# Reading a nanobody interface with a conjugal transfer protein

A methionine, with its flexible, sulfur-bearing side chain, sits among cysteines in a helical stretch of the conjugal transfer protein from Enterobacter agglomerans, the target of this nanobody. Every structure and binding effect described here is computed rather than measured, however believable it seems.

Target sequence: MKLSATAVALLCLTASYAAPSYAKDPCATVMCMYGKVTGNSGGDDCKGPEKDFFDIVKKKKGKFQASKTSDARKTFLVECKGADPSSIAEIISKFGRSS

Starting nanobody: QVQLVETGGGLVQAGGSLRLSCAASGRTFDIHSVAWFRQAPGTEREFVALIAFRDLLFYADSVKGRFVISRDNDKNMAYLQMNSLKSEDTAIYYCGAATKKYLKNPFSEEAVDYWGQGTQVTVSS

Modelled complex:
Amino acid sequence: MKLSATAVALLCLTASYAAPSYAKDPCATVMCMYGKVTGNSGGDDCKGPEKDFFDIVKKKKGKFQASKTSDARKTFLVECKGADPSSIAEIISKFGRSS
Amino acid sequence: QVQLVETGGGLVQAGGSLRLSCAASGRTFDIHSVAWFRQAPGTEREFVALIAFRDLLFYADSVKGRFVISRDNDKNMAYLQMNSLKSEDTAIYYCGAATKKYLKNPFSEEAVDYWGQGTQVTVSS
Repeated sequence: MKLSATAVALLCLTASYAAPSYAKDPCATVMCMYGKVTGNSGGDDCKGPEKDFFDIVKKKKGKFQASKTSDARKTFLVECKGADPSSIAEIISKFGRSS
Repeated sequence: QVQLVETGGGLVQAGGSLRLSCAASGRTFDIHSVAWFRQAPGTEREFVALIAFRDLLFYADSVKGRFVISRDNDKNMAYLQMNSLKSEDTAIYYCGAATKKYLKNPFSEEAVDYWGQGTQVTVSS
């Protein structure tokens, strides 16, 4: 029976295929936020990456949680595996606790 | 309108060092980032190192701690110092330049606007 080989191939394609999706880009955010650290405001290309950083906010009963916010922002930036850790530390030192 | 030329490739024993150079000419003031990529036979071109805007540094995990990217903007040169070389480092090395200050997907070939011709690095055991 040769019908089972065709059905298995079709099932494998449907079961294992995950369409690629655009995720937030931690590496772009590292670049744009490092630009801010060095006193150079990002252009339009940095609007999204900077928003991705500052939109990470932790609150408790409606109150801004600076330390938890900083930790969450660092967790996002370290997803950029290639980035120099000292550059991430500079970004978090300057902007990690800001609202 | 930018030309890139790599030099410094060659044959080296494992554990040895090489320094690659990338000379840029043309409209070089438009360049904001320089990257090195490499390609071994039968593989896709892969990211090695990037020196981005304000000298922000990025490295592939496979080369971190062994390779050092740098540049000299006065001479329009970028460099890749390769130490503790392994046979797995055997590849054609390409320098690439980007004209945007801030890159999306900076480890992708699509981030590069200009490519050099490549230089062969061969690491013998």

Each step applies substitutions to the incumbent, the best design so far, and is judged against it. The starting design has no reliably modelled position on the target. Numbering runs sequentially along each chain and follows no antibody scheme.

## Step 1

What does Leu57→Ile do in the binder's CDR2 loop?

Result: Predicted binding is essentially unchanged, and the incumbent stays. The substitution only moves a branch in a hydrophobic side chain, and neither version settles on the target.

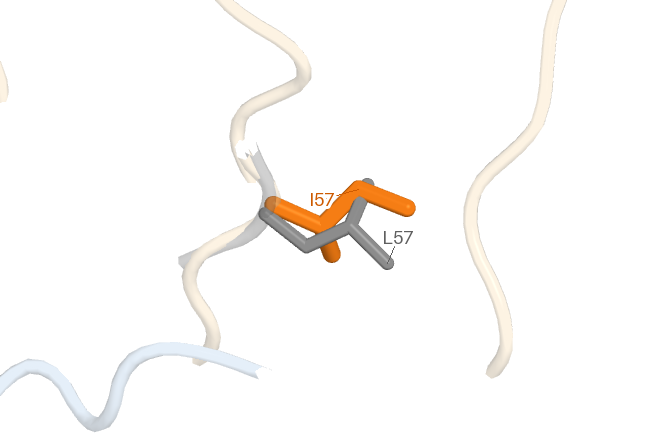
Leu57→Ile, with the old binder laid onto the new pose, the old side chain gray and the new orange; target residues, blue elsewhere, are too distant to draw. Dashes in these pictures mark polar contacts in a single prediction; a bond that most other predictions lack is treated as absent in the text.

## Step 2

How does Leu57→Ile + Phe58→Glu + Tyr59→Arg fare?

Result: It is predicted to diminish binding and is dropped. Charged side chains replace aromatic rings in CDR2, but with no dependable pose before or after, contacts cannot explain the decline.

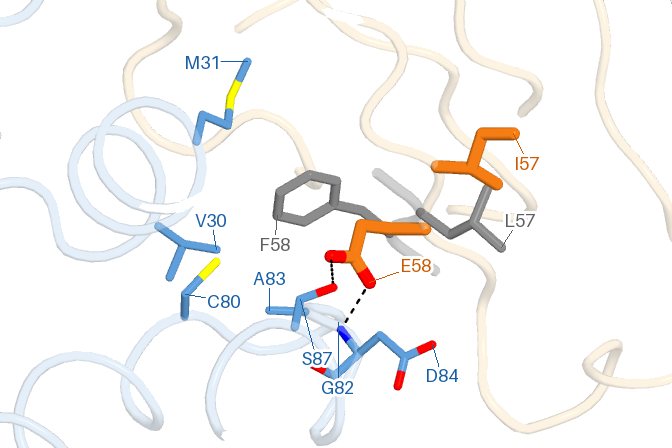
Phe58→Glu and Leu57→Ile, with target Met31, Cys80, Gly82 and Asp84.

## Step 3

What follows from Arg54→Asn, also in CDR2?

Result: The modelled interface improves, and Asn54 is carried forward. The binder now takes a defined position, with Asn54 hydrogen-bonding to the backbone of target Met31 and resting against target Tyr34. A short, neutral amide probably fits beside this helix better than a long, charged arginine.

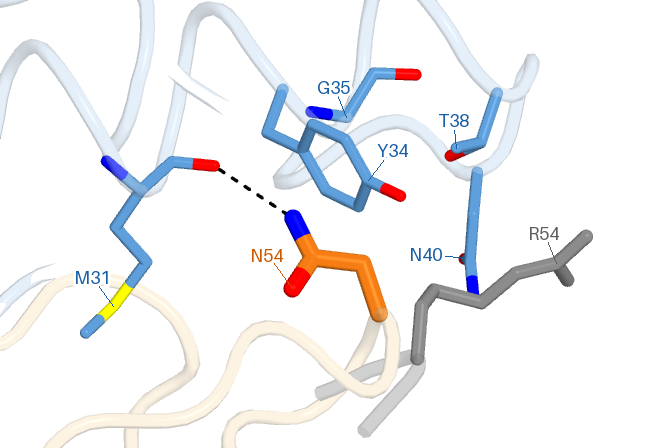
Arg54→Asn, with target Met31, Tyr34 and Asn40.

## Step 4

What is the effect of Leu50→Val + Ala52→Pro + Phe53→Ile?

Result: This is expected to be a weaker binder and is discarded. In the incumbent's CDR2, Leu50 makes no lasting contact, Ala52 grazes target Met31, and Phe53 lies against target Met31, Asn40 and Ser41. Afterwards the pose is uncertain. Losing the ring or constraining the loop with proline could be responsible, but the effects cannot be separated.

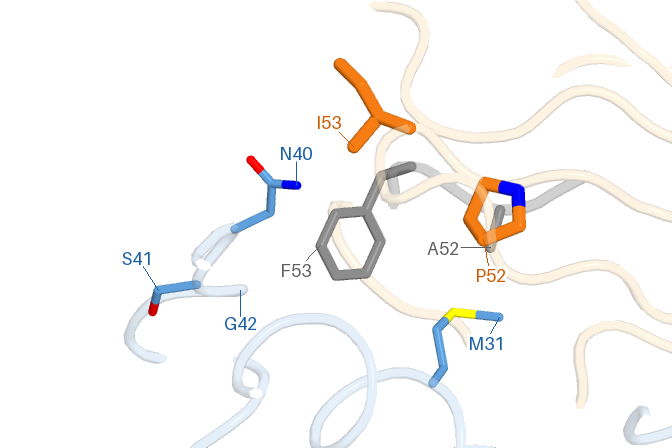
Phe53→Ile and Ala52→Pro, with target Met31, Asn40, Ser41 and Gly42.

## Step 5

How does the interface respond to Leu56→Phe?

Result: The modelled interface deteriorates, so Leu56 stays. This CDR2 leucine nestles against target Val30, Met31 and Tyr34, whereas the variant finds no clear placement. The hydrophobic patch may not accommodate a larger, rigid ring.

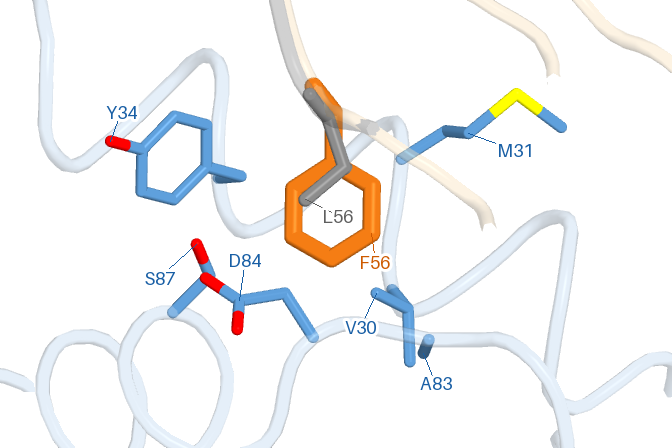
Leu56→Phe, with target Val30, Met31 and Tyr34.

## Step 6

What happens with Phe58→Thr?

Result: The substitution is predicted to diminish binding and is rejected. Binder Phe58 spans target Cys27, Met31, Cys80, Gly82 and Ala83, and with threonine the pose becomes unreliable. A small, polar side chain probably cannot cover this broad, largely nonpolar surface.

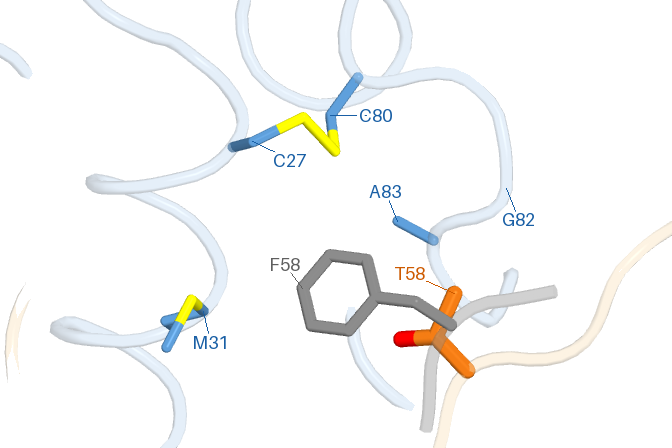
Phe58→Thr, with target Cys27, Met31, Cys80, Gly82 and Ala83.

## Step 7

What does Lys104→Arg do in CDR3?

Result: Predicted binding holds level, and the incumbent stays. Lysine brushes target Asp25, while arginine keeps the positive charge and hydrogen-bonds to the backbone of target Ala23. The new bond brings no evident advantage.

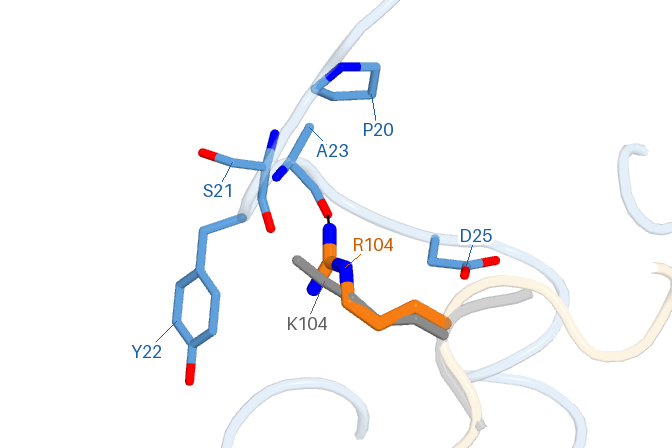
Lys104→Arg, with target Tyr22, Ala23 and Asp25.

## Step 8

How does Tyr102→Val fare in CDR3?

Result: It is predicted to boost binding greatly, and Val102 joins the incumbent. Tyrosine contacts target Ala28, Cys32, Asp45 and Pro49, and valine keeps all but Pro49. Binder Asn54 also loses its contact with target Tyr34. The gain therefore does not come from added contacts; a compact side chain may simply sit more comfortably between these helices.

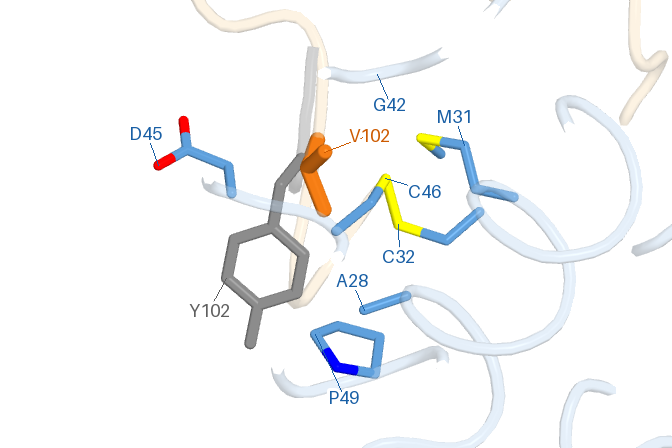
Tyr102→Val, with target Ala28, Cys32, Asp45 and Pro49.

## Step 9

What follows from Leu56→Asp + Leu103→Arg + Lys104→Arg?

Result: The modelled interface deteriorates sharply, and the set is dropped. The pose shifts, and binder Asp56 trades leucine's contacts with target Val30 and Met31 for hydrogen bonds to target Thr38, Asn40 and the Gly35 backbone. Binder position 103 leaves target Met31 and only skims target Asp25, which position 104 still contacts.

Elsewhere, binder Asn54 switches its hydrogen bond from the backbone of target Met31 to that of Asn40, binder Phe53 loses target Asn40 and Ser41, and binder Asp61 nears the like-charged target Asp84. New polar bonds apparently fail to repay the lost hydrophobic contact, though no single substitution can be blamed.

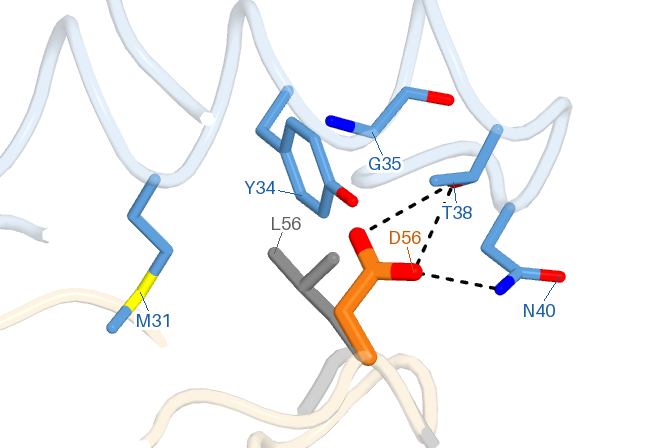
Leu56→Asp, with the old binder laid onto the new pose, and target Met31, Tyr34, Gly35, Thr38 and Asn40.

## Step 10

What is the effect of Lys101→Ala in CDR3?

Result: A weaker binder is expected, so Lys101 stays. Lysine lightly touches target Met31, Ser41 and Gly42, while alanine reaches only Met31. Even light contact with the target's Ser41–Gly42 loop may be useful.

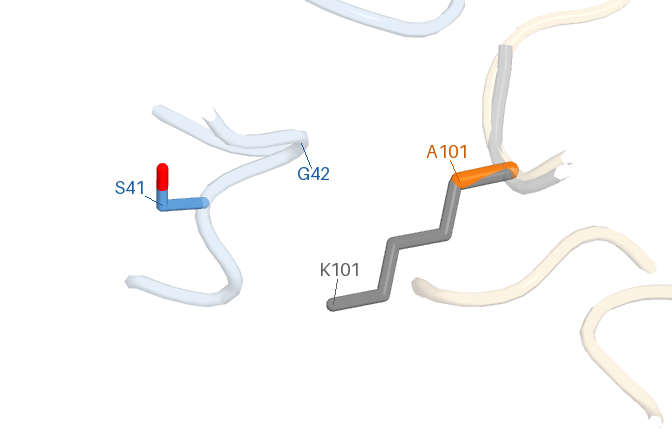
Lys101→Ala, with target Ser41 and Gly42.

## Step 11

What does Lys104→Arg do now that the binder carries Val102?

Result: The modelled interface is about as good as before, and the incumbent stays. Either positive side chain leans against target Asp25.

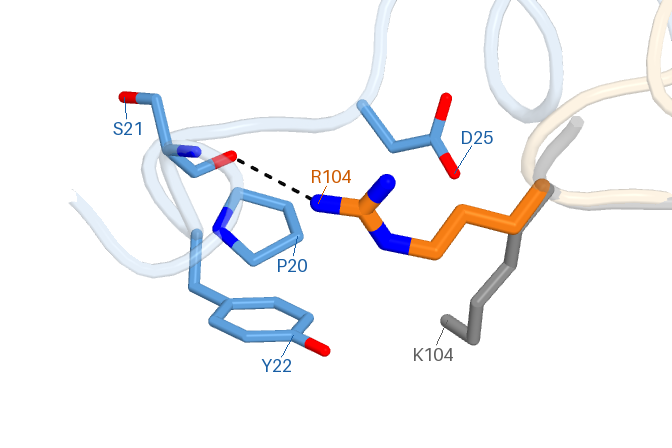
Lys104→Arg, with target Pro20, Ser21, Tyr22 and Asp25.

## Step 12

How does His32→Lys + Lys104→Arg + Asn105→Gly fare?

Result: This is expected to be a stronger binder, and all three substitutions are carried forward. Binder Arg104 stays against target Asp25, adding a salt bridge to it and a hydrogen bond to the backbone of target Ala23. Binder Asn105 makes no lasting contact, but the backbone of Gly105 hydrogen-bonds to target Asp25. Binder position 32, in CDR1, has no consistent contact either way.

Elsewhere, binder Lys64 meets target Gly82, and binder Lys101 bonds to the backbone of target Ser41. Binder Phe107 moves from target Cys27 and Cys80 to Met31, and binder Pro106 also leaves Cys27. Glycine's flexibility may let CDR3 settle around Asp25, but its contribution is not isolated.

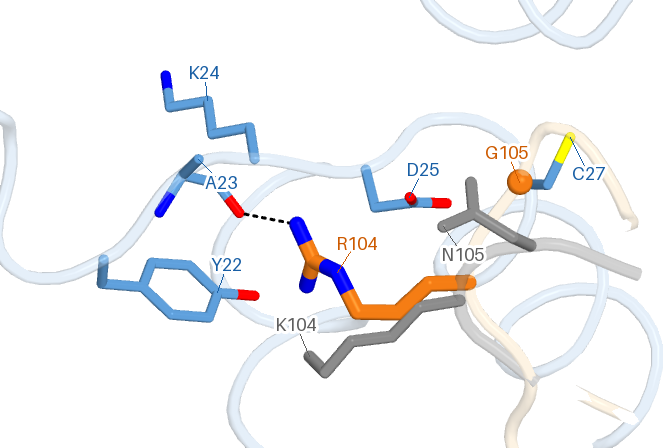
Lys104→Arg and Asn105→Gly, with target Ala23, Asp25 and Cys27.

## Step 13

What happens with Phe58→Leu?

Result: It is predicted to diminish binding, so Phe58 stays. Leucine keeps target Gly82 and Ala83 but loses Met31 and Cys80, although binder Phe107 regains target Cys27. Hydrophobicity alone seems insufficient here without the ring's reach.

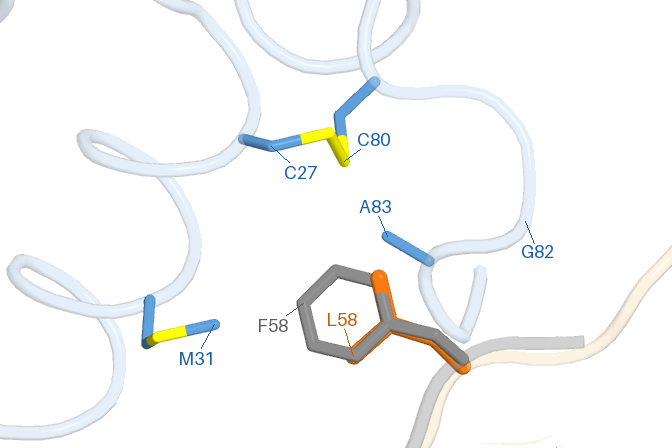
Phe58→Leu, with target Met31, Cys80, Gly82 and Ala83.

## Step 14

How does the interface respond to Val102→His?

Result: The modelled interface deteriorates markedly, and Val102 stays. Histidine gives up target Ala28, Cys32 and Asp45 and merely grazes Met31. Binder Phe53 loses target Asn40 and Ser41, and binder Lys101 loses its bond to Ser41. The larger, polar ring probably does not fit where valine sits.

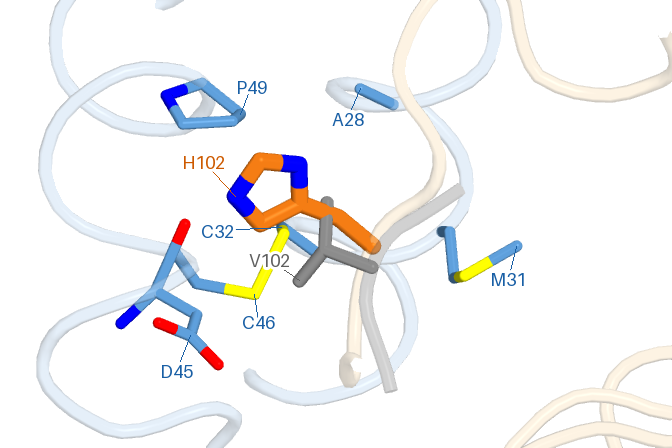
Val102→His, with target Ala28, Met31, Cys32 and Asp45.

## Step 15

What does Tyr59→Arg do by itself?

Result: Expected binding hardly moves, and the incumbent stays. Both residues form a backbone-to-backbone hydrogen bond with target Gly82, which may explain why such different side chains are tolerated. Binder Lys64 loses its contact with Gly82 at no apparent cost.

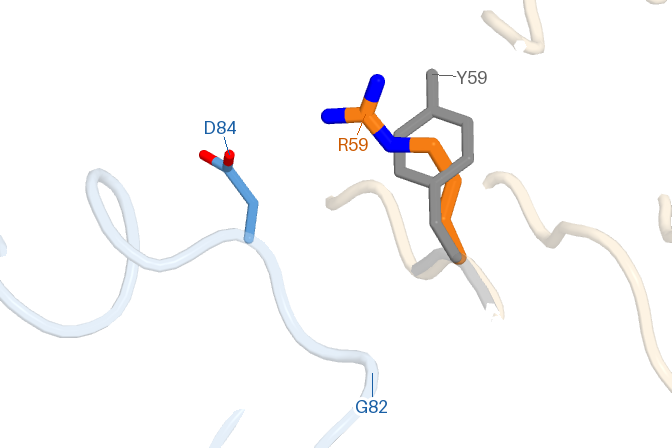
Tyr59→Arg, with target Gly82 and Asp84.

## Step 16

What follows from Val102→Phe?

Result: A much weaker binder is expected, and the substitution is rejected. Phenylalanine keeps target Cys32 and Asp45 but loses Ala28, and binder Arg104 no longer lies snugly against target Asp25. Since tyrosine, histidine and phenylalanine all trail valine, bulk or shape is a likelier problem than polarity.

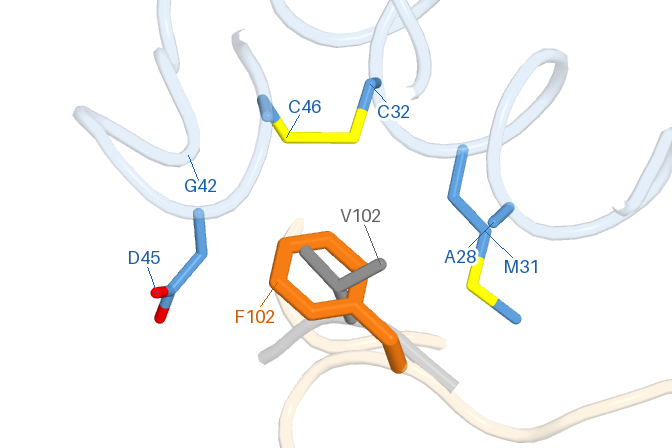
Val102→Phe, with target Ala28, Cys32 and Asp45.

## Step 17

What is the effect of Lys101→Thr?

Result: Predicted binding is about the same, and the incumbent stays. Threonine loses the hydrogen bond to target Ser41 but keeps contact with Gly42, while binder Phe107 regains target Cys27. Given alanine's result, reaching Gly42 may matter more than the charge.

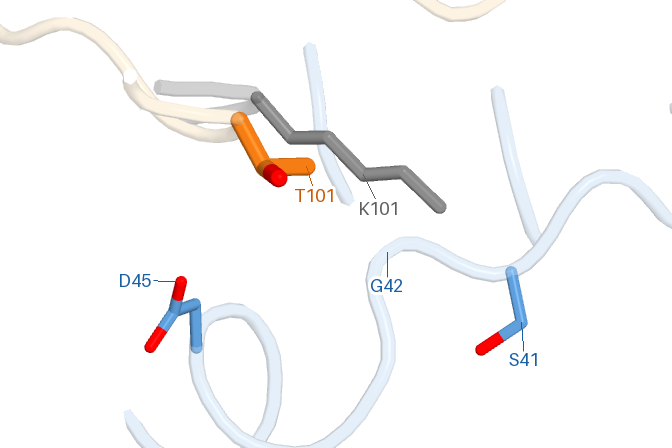
Lys101→Thr, with target Ser41, Gly42 and Asp45.

## What this target wants from a binder

The best design comes from step 12 and carries His32→Lys + Arg54→Asn + Tyr102→Val + Lys104→Arg + Asn105→Gly. It has a confidently modelled interface and is expected to be a far stronger binder than the start.

Final nanobody: QVQLVETGGGLVQAGGSLRLSCAASGRTFDIKSVAWFRQAPGTEREFVALIAFNDLLFYADSVKGRFVISRDNDKNMAYLQMNSLKSEDTAIYYCGAATKKVLRGPFSEEAVDYWGQGTQVTVSS

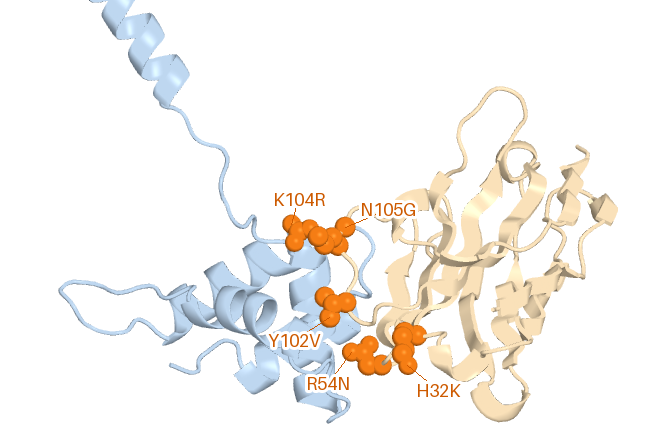
The final complex, with the target pale blue, the binder pale orange and side chains that differ from the start as orange spheres.

The predictions favor a close-fitting hydrophobic surround for target Met31, supplied by binder Ala52, Leu56, Phe58 and Phe107. In CDR2 they prefer leucine at 56, an aromatic ring at 58, and a short amide at 54 that bonds to the target helix. Binder Phe53 covers the target's Asn40–Gly42 loop. Binder positions 57 and 59 bond through their backbones to target Asp84 and Gly82, and 59 accepts either tyrosine or arginine.

In CDR3, they favor compact valine at 102 and a side chain at 101 that reaches target Gly42. Binder Arg104 and Gly105 engage target Asp25 together, although arginine alone brings no predicted gain.

The predictions argue against rings at 102 or 56, smaller side chains at 58, and alanine at 101. They also disfavor the combination that puts charges in place of binder Leu56 and Leu103, despite the hydrogen bonds it adds.